Mutating a nanobody against a Nocardia anti-sigma factor antagonist

Target, the antagonist or one domain of it: MGYEGHSGCTADVIAVGGFVVVAAAGEVDSHTAPRLDAAVQQAVTRQPEQLIVDLSAVEFFDSSGMNVLVRALRQAGRVLVVAARPVRRVVEVTGLSTVFTLFDDIDAAVADAATHTNG

Starting nanobody: QVQLQESGGGLVQAGGSLRLSCAASGRTSSINAMGWFRQAPGKEREFVATVLLIGDLIVYADFVKGRFTLSRDNAKNMVYLQMNSLKPEDTAVYYCGAFRFSSRHSNDPVEFYWGQGTQVTVSS

Folding the sequences together gives this model.
């Protein structure tokens, strides 16, 4: 049996530099967004002050994926997003960069998170 | 495919208030966000406030500082901007914008729709 229209998404909860990270790859749409959401909900049970969502390997991201991020924001203190196109473009043009902190790579996000835990 | 109609602009004294309205019609089921932007003479269009239509997350530009409130009527595809404590520097054409997240076949993942704009003039 062939692929289901190339709608594949992986999402895992990992630790990087002592911070909770949700790492996702592939395509996030209405069919696959539940997988991303499940990982985010798992991460949120740890009650992180700062949640990192690494979407740098995500190749497609629609409103279903954005809704997962909005839900995360309501449940975690600060949400840090590692993003490239298409996620970065959507966040920037809608003004959502005022509520999500955007980074080019995971190392930058971890470094920023470390500076914000000193207070 | 999406038509936006602004209303509510006008002339007001500093310290006054105006309420802007935006009605969306056409293929509105595909719109992911709506918001307000403004453009003063000789300046670039700048972000004022946006709402994600799913989840009702509202964000404001820093210069708003609590003076403006964005709200929506879900049943009527209406978005409002209540503008209080208006200042002369708020003088601009205010545009309603709507955004659709494009398919993977587009080089730009965001598709924009704009209204014609409504003039807000704040006199000192």

The target site includes a nonpolar helical surface (Met66, Val70, Val90, Val93, Leu96), polar Asn67, several arginines, a strand at Phe60 to Asp62, and Glu27 in a loop. The binder meets it mainly through its CDR2 and CDR3 loops. Numbering is sequential along each chain, without an antibody scheme. All structures and binding outcomes here are computed predictions, not measurements.

1. Problem: Would Phe101Arg in CDR3 be worth keeping? Solution: No, predicted binding declines. Phe101 rests against target Asp62, Ser63, Met66, Val90 and Thr94, whereas the arginine variant cannot be placed reliably. This partly nonpolar patch probably accommodates a positive charge poorly.

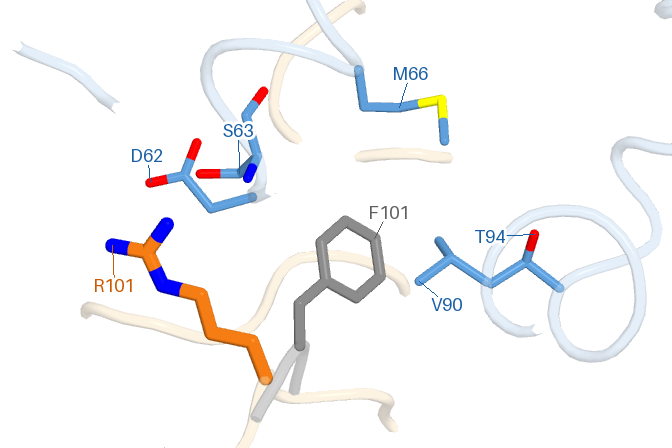
Phe101Arg overlaid on the earlier pose, with the old side chain gray, the new one orange, and target residues including Met66 and Val90 blue. Dashes in these pictures mark polar contacts in a single prediction; the description keeps to bonds found in a majority of the models.

2. Problem: True or false: Asp56Ser in CDR2 boosts affinity. Solution: False; predicted affinity stays about level, so Asp56 remains. Either side chain only grazes target Arg74, suggesting that the negative charge contributes little here.

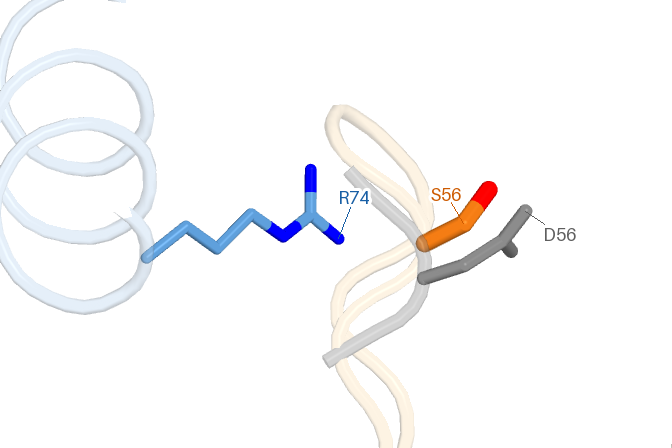
Asp56Ser beside target Arg74.

3. Problem: Does Val110Pro in CDR3 compromise binding? Solution: No, it is a predicted improvement and enters the working design. Valine lies against target Arg89, Val90 and Val93, while proline merely brushes Val90. Elsewhere, binder Phe47 reaches target Thr98, and target Asn67 gains packing from binder Leu52 and a hydrogen bond from the Ile54 backbone, although binder Thr50 and Pro109 lose some packing. Proline may stiffen the loop in a way that seats the binder better.

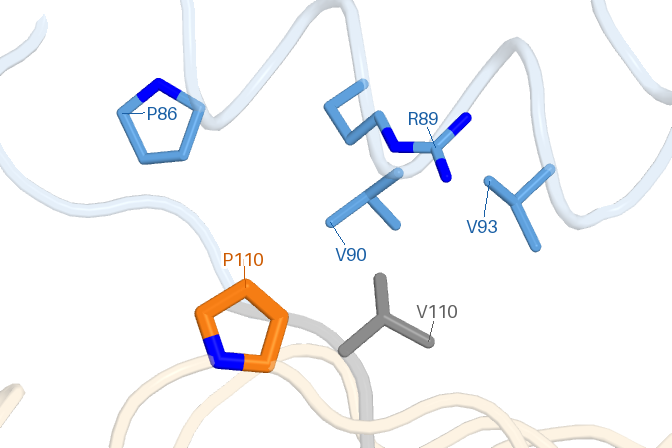
Val110Pro with target Arg89, Val90 and Val93.

4. Problem: Does Leu52Phe in CDR2 reduce affinity? Solution: Yes, modelled affinity decreases, and leucine stays. The ring still touches target Met66 and Val70 but trades Asn67 for Leu96, while binder Phe112 loses target Arg89. The extra bulk may fit less well against the helix.

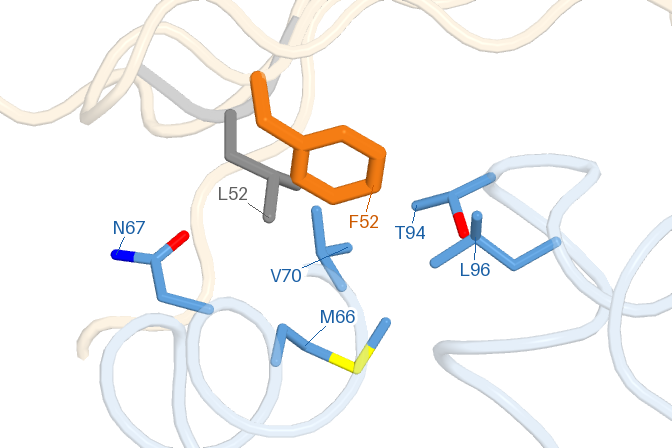
Leu52Phe with target Met66, Asn67, Val70 and Leu96.

5. Problem: Is the CDR3 variant Phe99Ile a stronger or weaker binder than the working design? Solution: It is predicted to be far weaker and is dropped. Phe99 sits against target Val93 and Thr94; with isoleucine, no dependable binding arrangement emerges. A shorter, branched side chain probably cannot replace the ring's broad face.

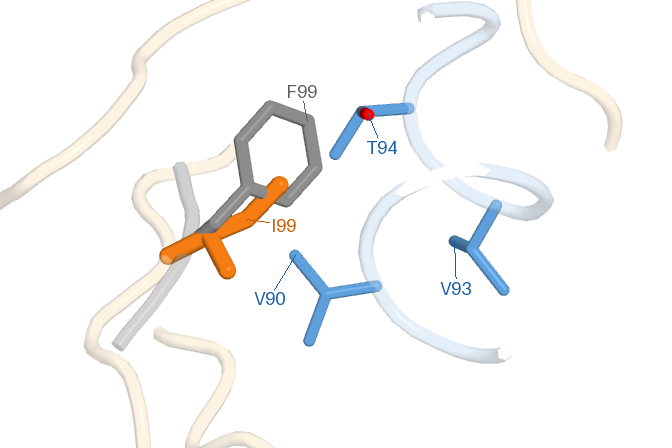
Phe99Ile with target Val90, Val93 and Thr94.

6. Problem: Where does Phe99Leu land relative to the working design? Solution: Far below it in predicted binding, so it is discarded. The ring's contacts with target Val93 and Thr94 again give way to an uncertain placement. Moving the branch point outward does not appear to help.

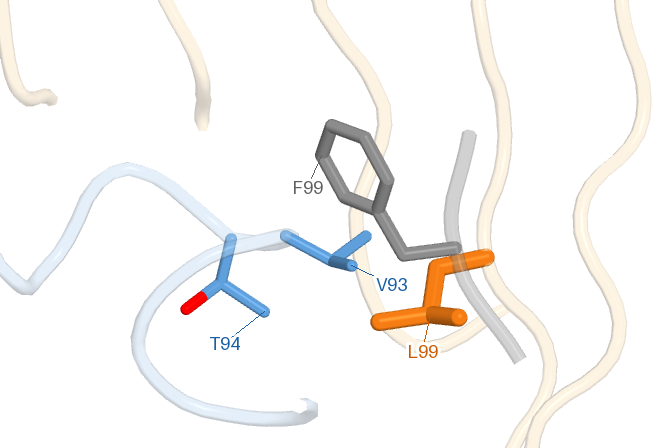
Phe99Leu with target Val93 and Thr94.

7. Problem: Would Phe99Met be worth adopting? Solution: No, computed binding declines, though less steeply than with the branched replacements. Flexible methionine still reaches target Val93 and Thr94, but binder Phe112 loses target Arg89. These substitutions suggest that position 99 needs phenylalanine's size or flatness as well as its hydrophobicity.

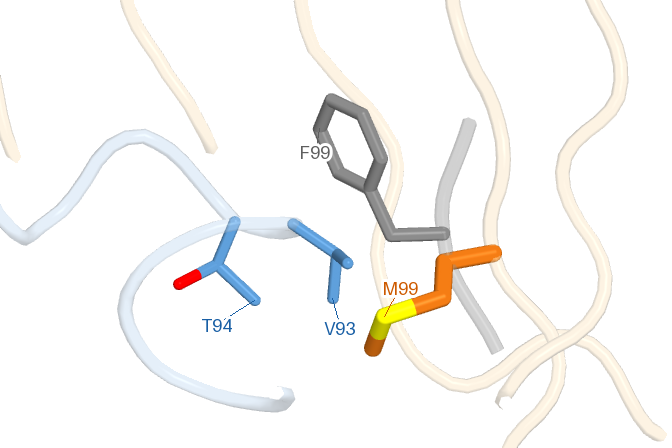
Phe99Met with target Val93 and Thr94.

8. Problem: True or false: Phe101Leu boosts affinity. Solution: True, predicted affinity rises, and the mutation is kept. Leucine retains target Ser63 and Val90, gives up Asp62 and Met66, and adds Thr94. Binder Ser103 now touches target Pro86 and forms a backbone-to-backbone hydrogen bond with target Phe61, while binder Phe47 shifts from target Thr98 to Leu96. A smaller side chain that stays nonpolar may let CDR3 settle against the strand.

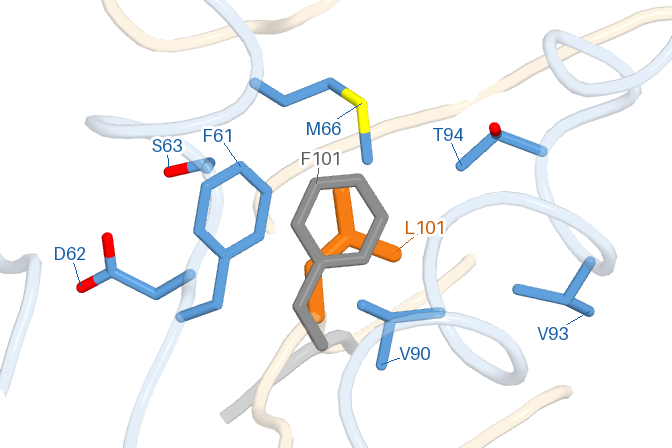
Phe101Leu with target Phe61, Ser63, Val90 and Thr94.

9. Problem: Does Ser102Pro in CDR3 compromise binding? Solution: Yes, it is predicted to, so serine stays. Proline keeps target Phe60 and adds Val90, and binder Arg104 gains a salt bridge to target Asp29. However, binder Ser103 loses its hydrogen bond to target Phe61 and its contact with Pro86, and binder Phe37 leaves target Thr94. Proline's restricted backbone probably disturbs the strand pairing.

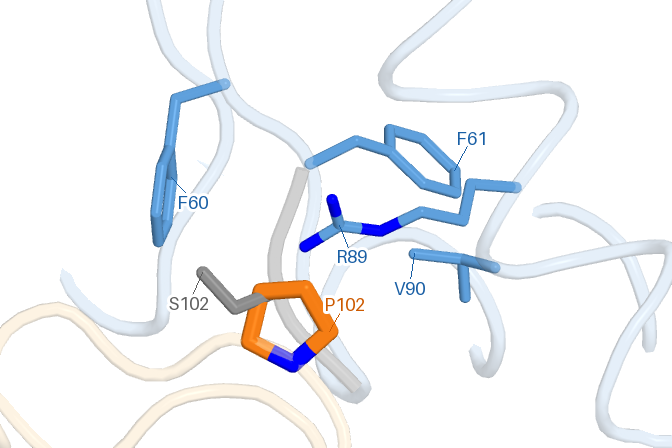
Ser102Pro with target Phe60, Phe61 and Val90.

10. Problem: Do Leu52Gln in CDR2 and Arg104His in CDR3 together reduce affinity? Solution: Yes, predicted affinity falls sharply, and neither is kept. Leu52 had nestled against target Met66, Asn67 and Val70, while Arg104 formed a salt bridge with target Glu27 and leaned on Phe60. The variant has no trustworthy placement. Lost nonpolar packing, lost charge pairing or both could be responsible.

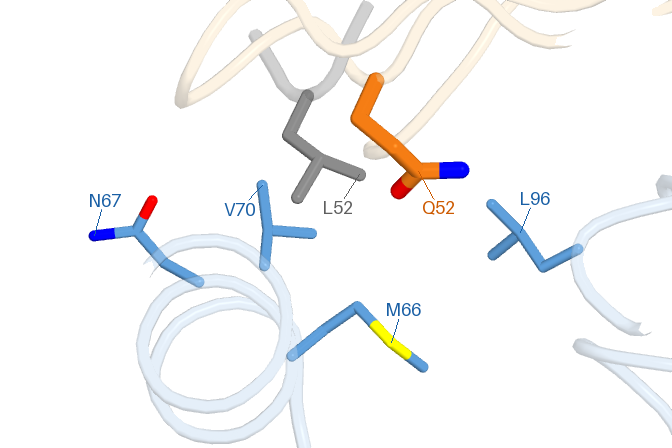
Leu52Gln with target Met66, Asn67, Val70 and Leu96.

11. Problem: With binder Leu101 now in place, does Phe99Ile make a stronger or weaker binder? Solution: A far weaker one by prediction, so Phe99 stays. Without the ring against target Val93 and Thr94, the complex is again uncertain. The nearby leucine does not seem to relax this preference.

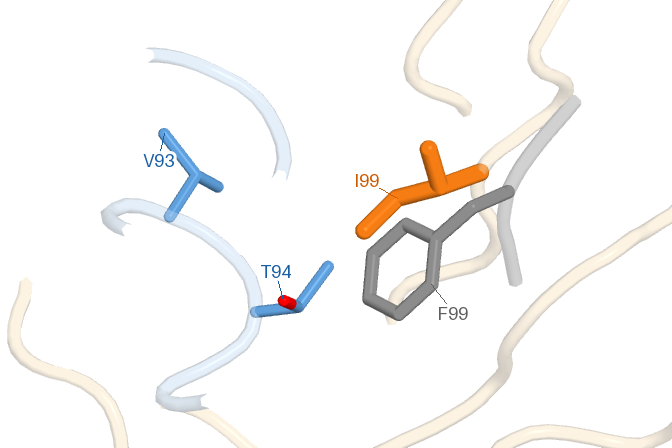
Phe99Ile beside target Val93 and Thr94.

12. Problem: Where does the variant combining Ile58Leu in CDR2 and Asp108Tyr in CDR3 land? Solution: On par with the working design in computed binding; neither mutation is adopted. Binder position 58 hydrogen-bonds to target Arg74 through its backbone with either side chain. Tyr108 lies against target Phe60, which aspartate hardly reached, but the pair brings no evident benefit.

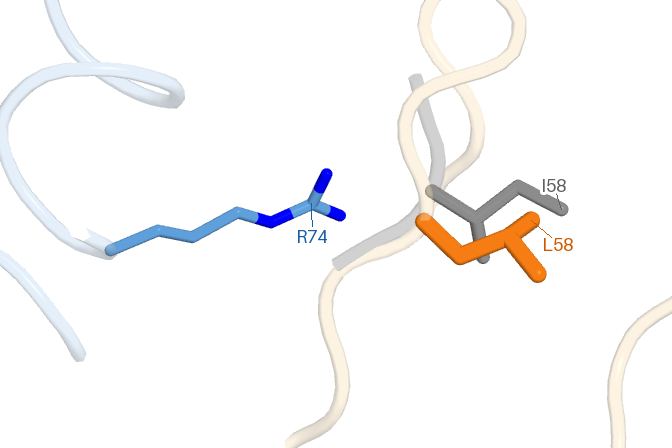
Ile58Leu beside target Arg74.

13. Problem: Would Ser103Thr in CDR3 be worth keeping? Solution: Not especially; predicted binding barely changes, and serine remains. Threonine preserves the backbone pairing with target Phe61 and the Pro86 contact, adding another hydrogen bond to Phe61 and packing against Phe61 and Val87. The added contacts do not explain the level outcome.

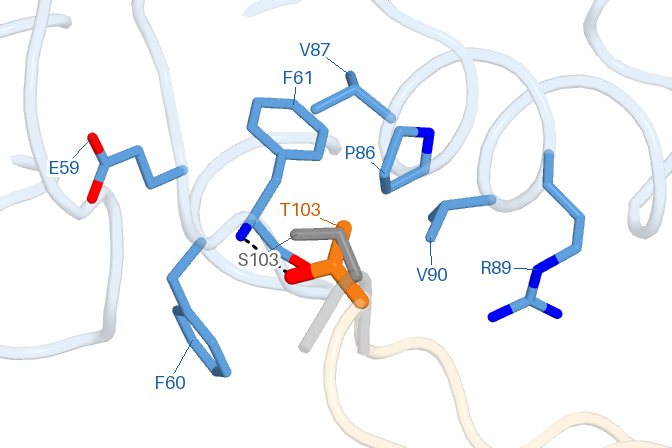
Ser103Thr with target Phe61, Pro86 and Val87.

14. Problem: True or false: Gly55Asp in CDR2 with Phe112Ala in CDR3 boosts affinity. Solution: True, predicted affinity rises greatly, and both join the working design. Glycine scarcely reached target Asn67, whereas aspartate hydrogen-bonds to it and forms a salt bridge with target Arg71. Ala112 gives up most of the ring's contact with target Val93. The new polar bonds are a plausible cause, but neither mutation is tested alone, so the credit cannot be assigned.

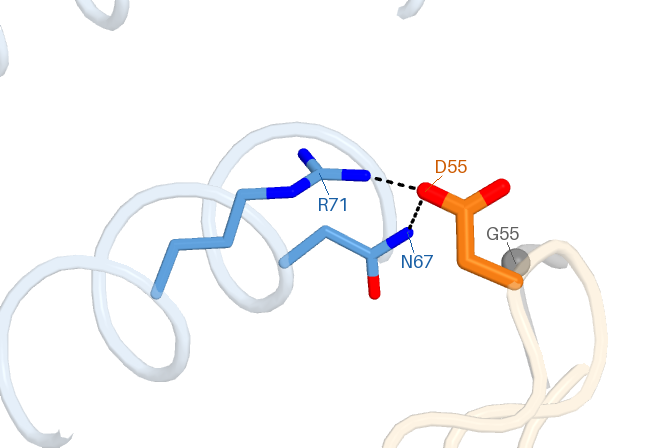
Gly55Asp with target Asn67 and Arg71.

15. Problem: Does Asn107Met in CDR3 compromise binding? Solution: No, modelled binding roughly matches the working design, which keeps asparagine. Both side chains only skim target Arg89, suggesting a peripheral position. Binder Leu57 loses contact with target Arg71 at no apparent cost.

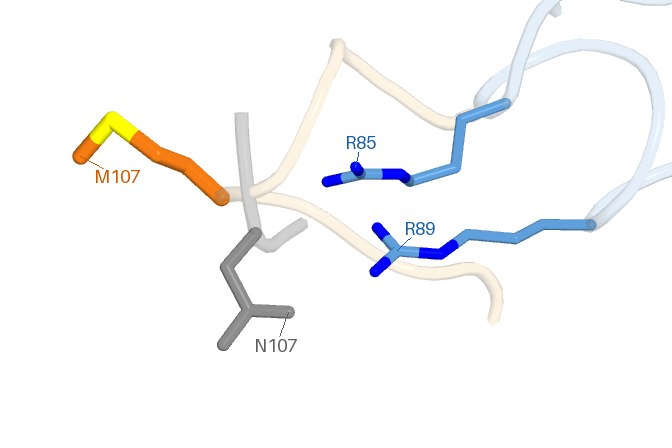
Asn107Met with target Arg85 and Arg89.

The best design carries Gly55Asp, Phe101Leu, Val110Pro and Phe112Ala. It is predicted to bind far better than the start, with a confidently modelled interface.

Final sequence: QVQLQESGGGLVQAGGSLRLSCAASGRTSSINAMGWFRQAPGKEREFVATVLLIDDLIVYADFVKGRFTLSRDNAKNMVYLQMNSLKPEDTAVYYCGAFRLSSRHSNDPPEAYWGQGTQVTVSS

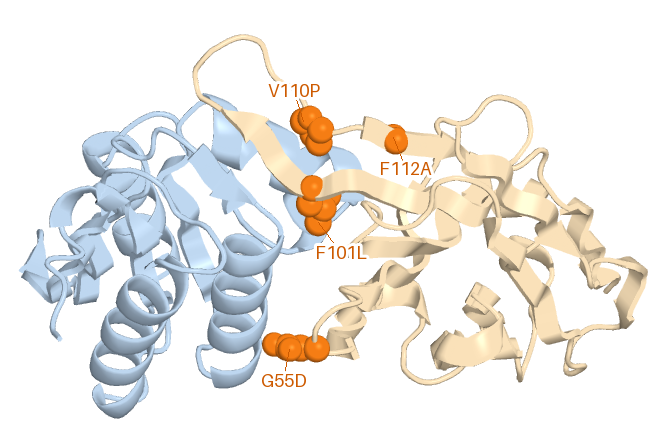
The final complex, with the target pale blue, the binder pale orange and the mutated side chains as orange spheres.

Against this target's helices, the predictions favor nonpolar binder side chains of particular shapes: an aromatic ring at 99, but leucine over phenylalanine at 52 and 101. Binder Phe37, Phe47 and Val59 extend this packing. Around it, they favor complementary charges, with binder Arg104 facing target Glu27, and Asp55, introduced together with the small Ala112, facing target Arg71. In CDR3 they favor proline at 110 and a backbone at 103 that can pair with target Phe61.

The predictions argue against aliphatic replacements at 99, arginine at 101, proline at 102, and glutamine at 52 combined with histidine at 104. Extra contacts alone, as from Thr103, do not ensure better predicted binding.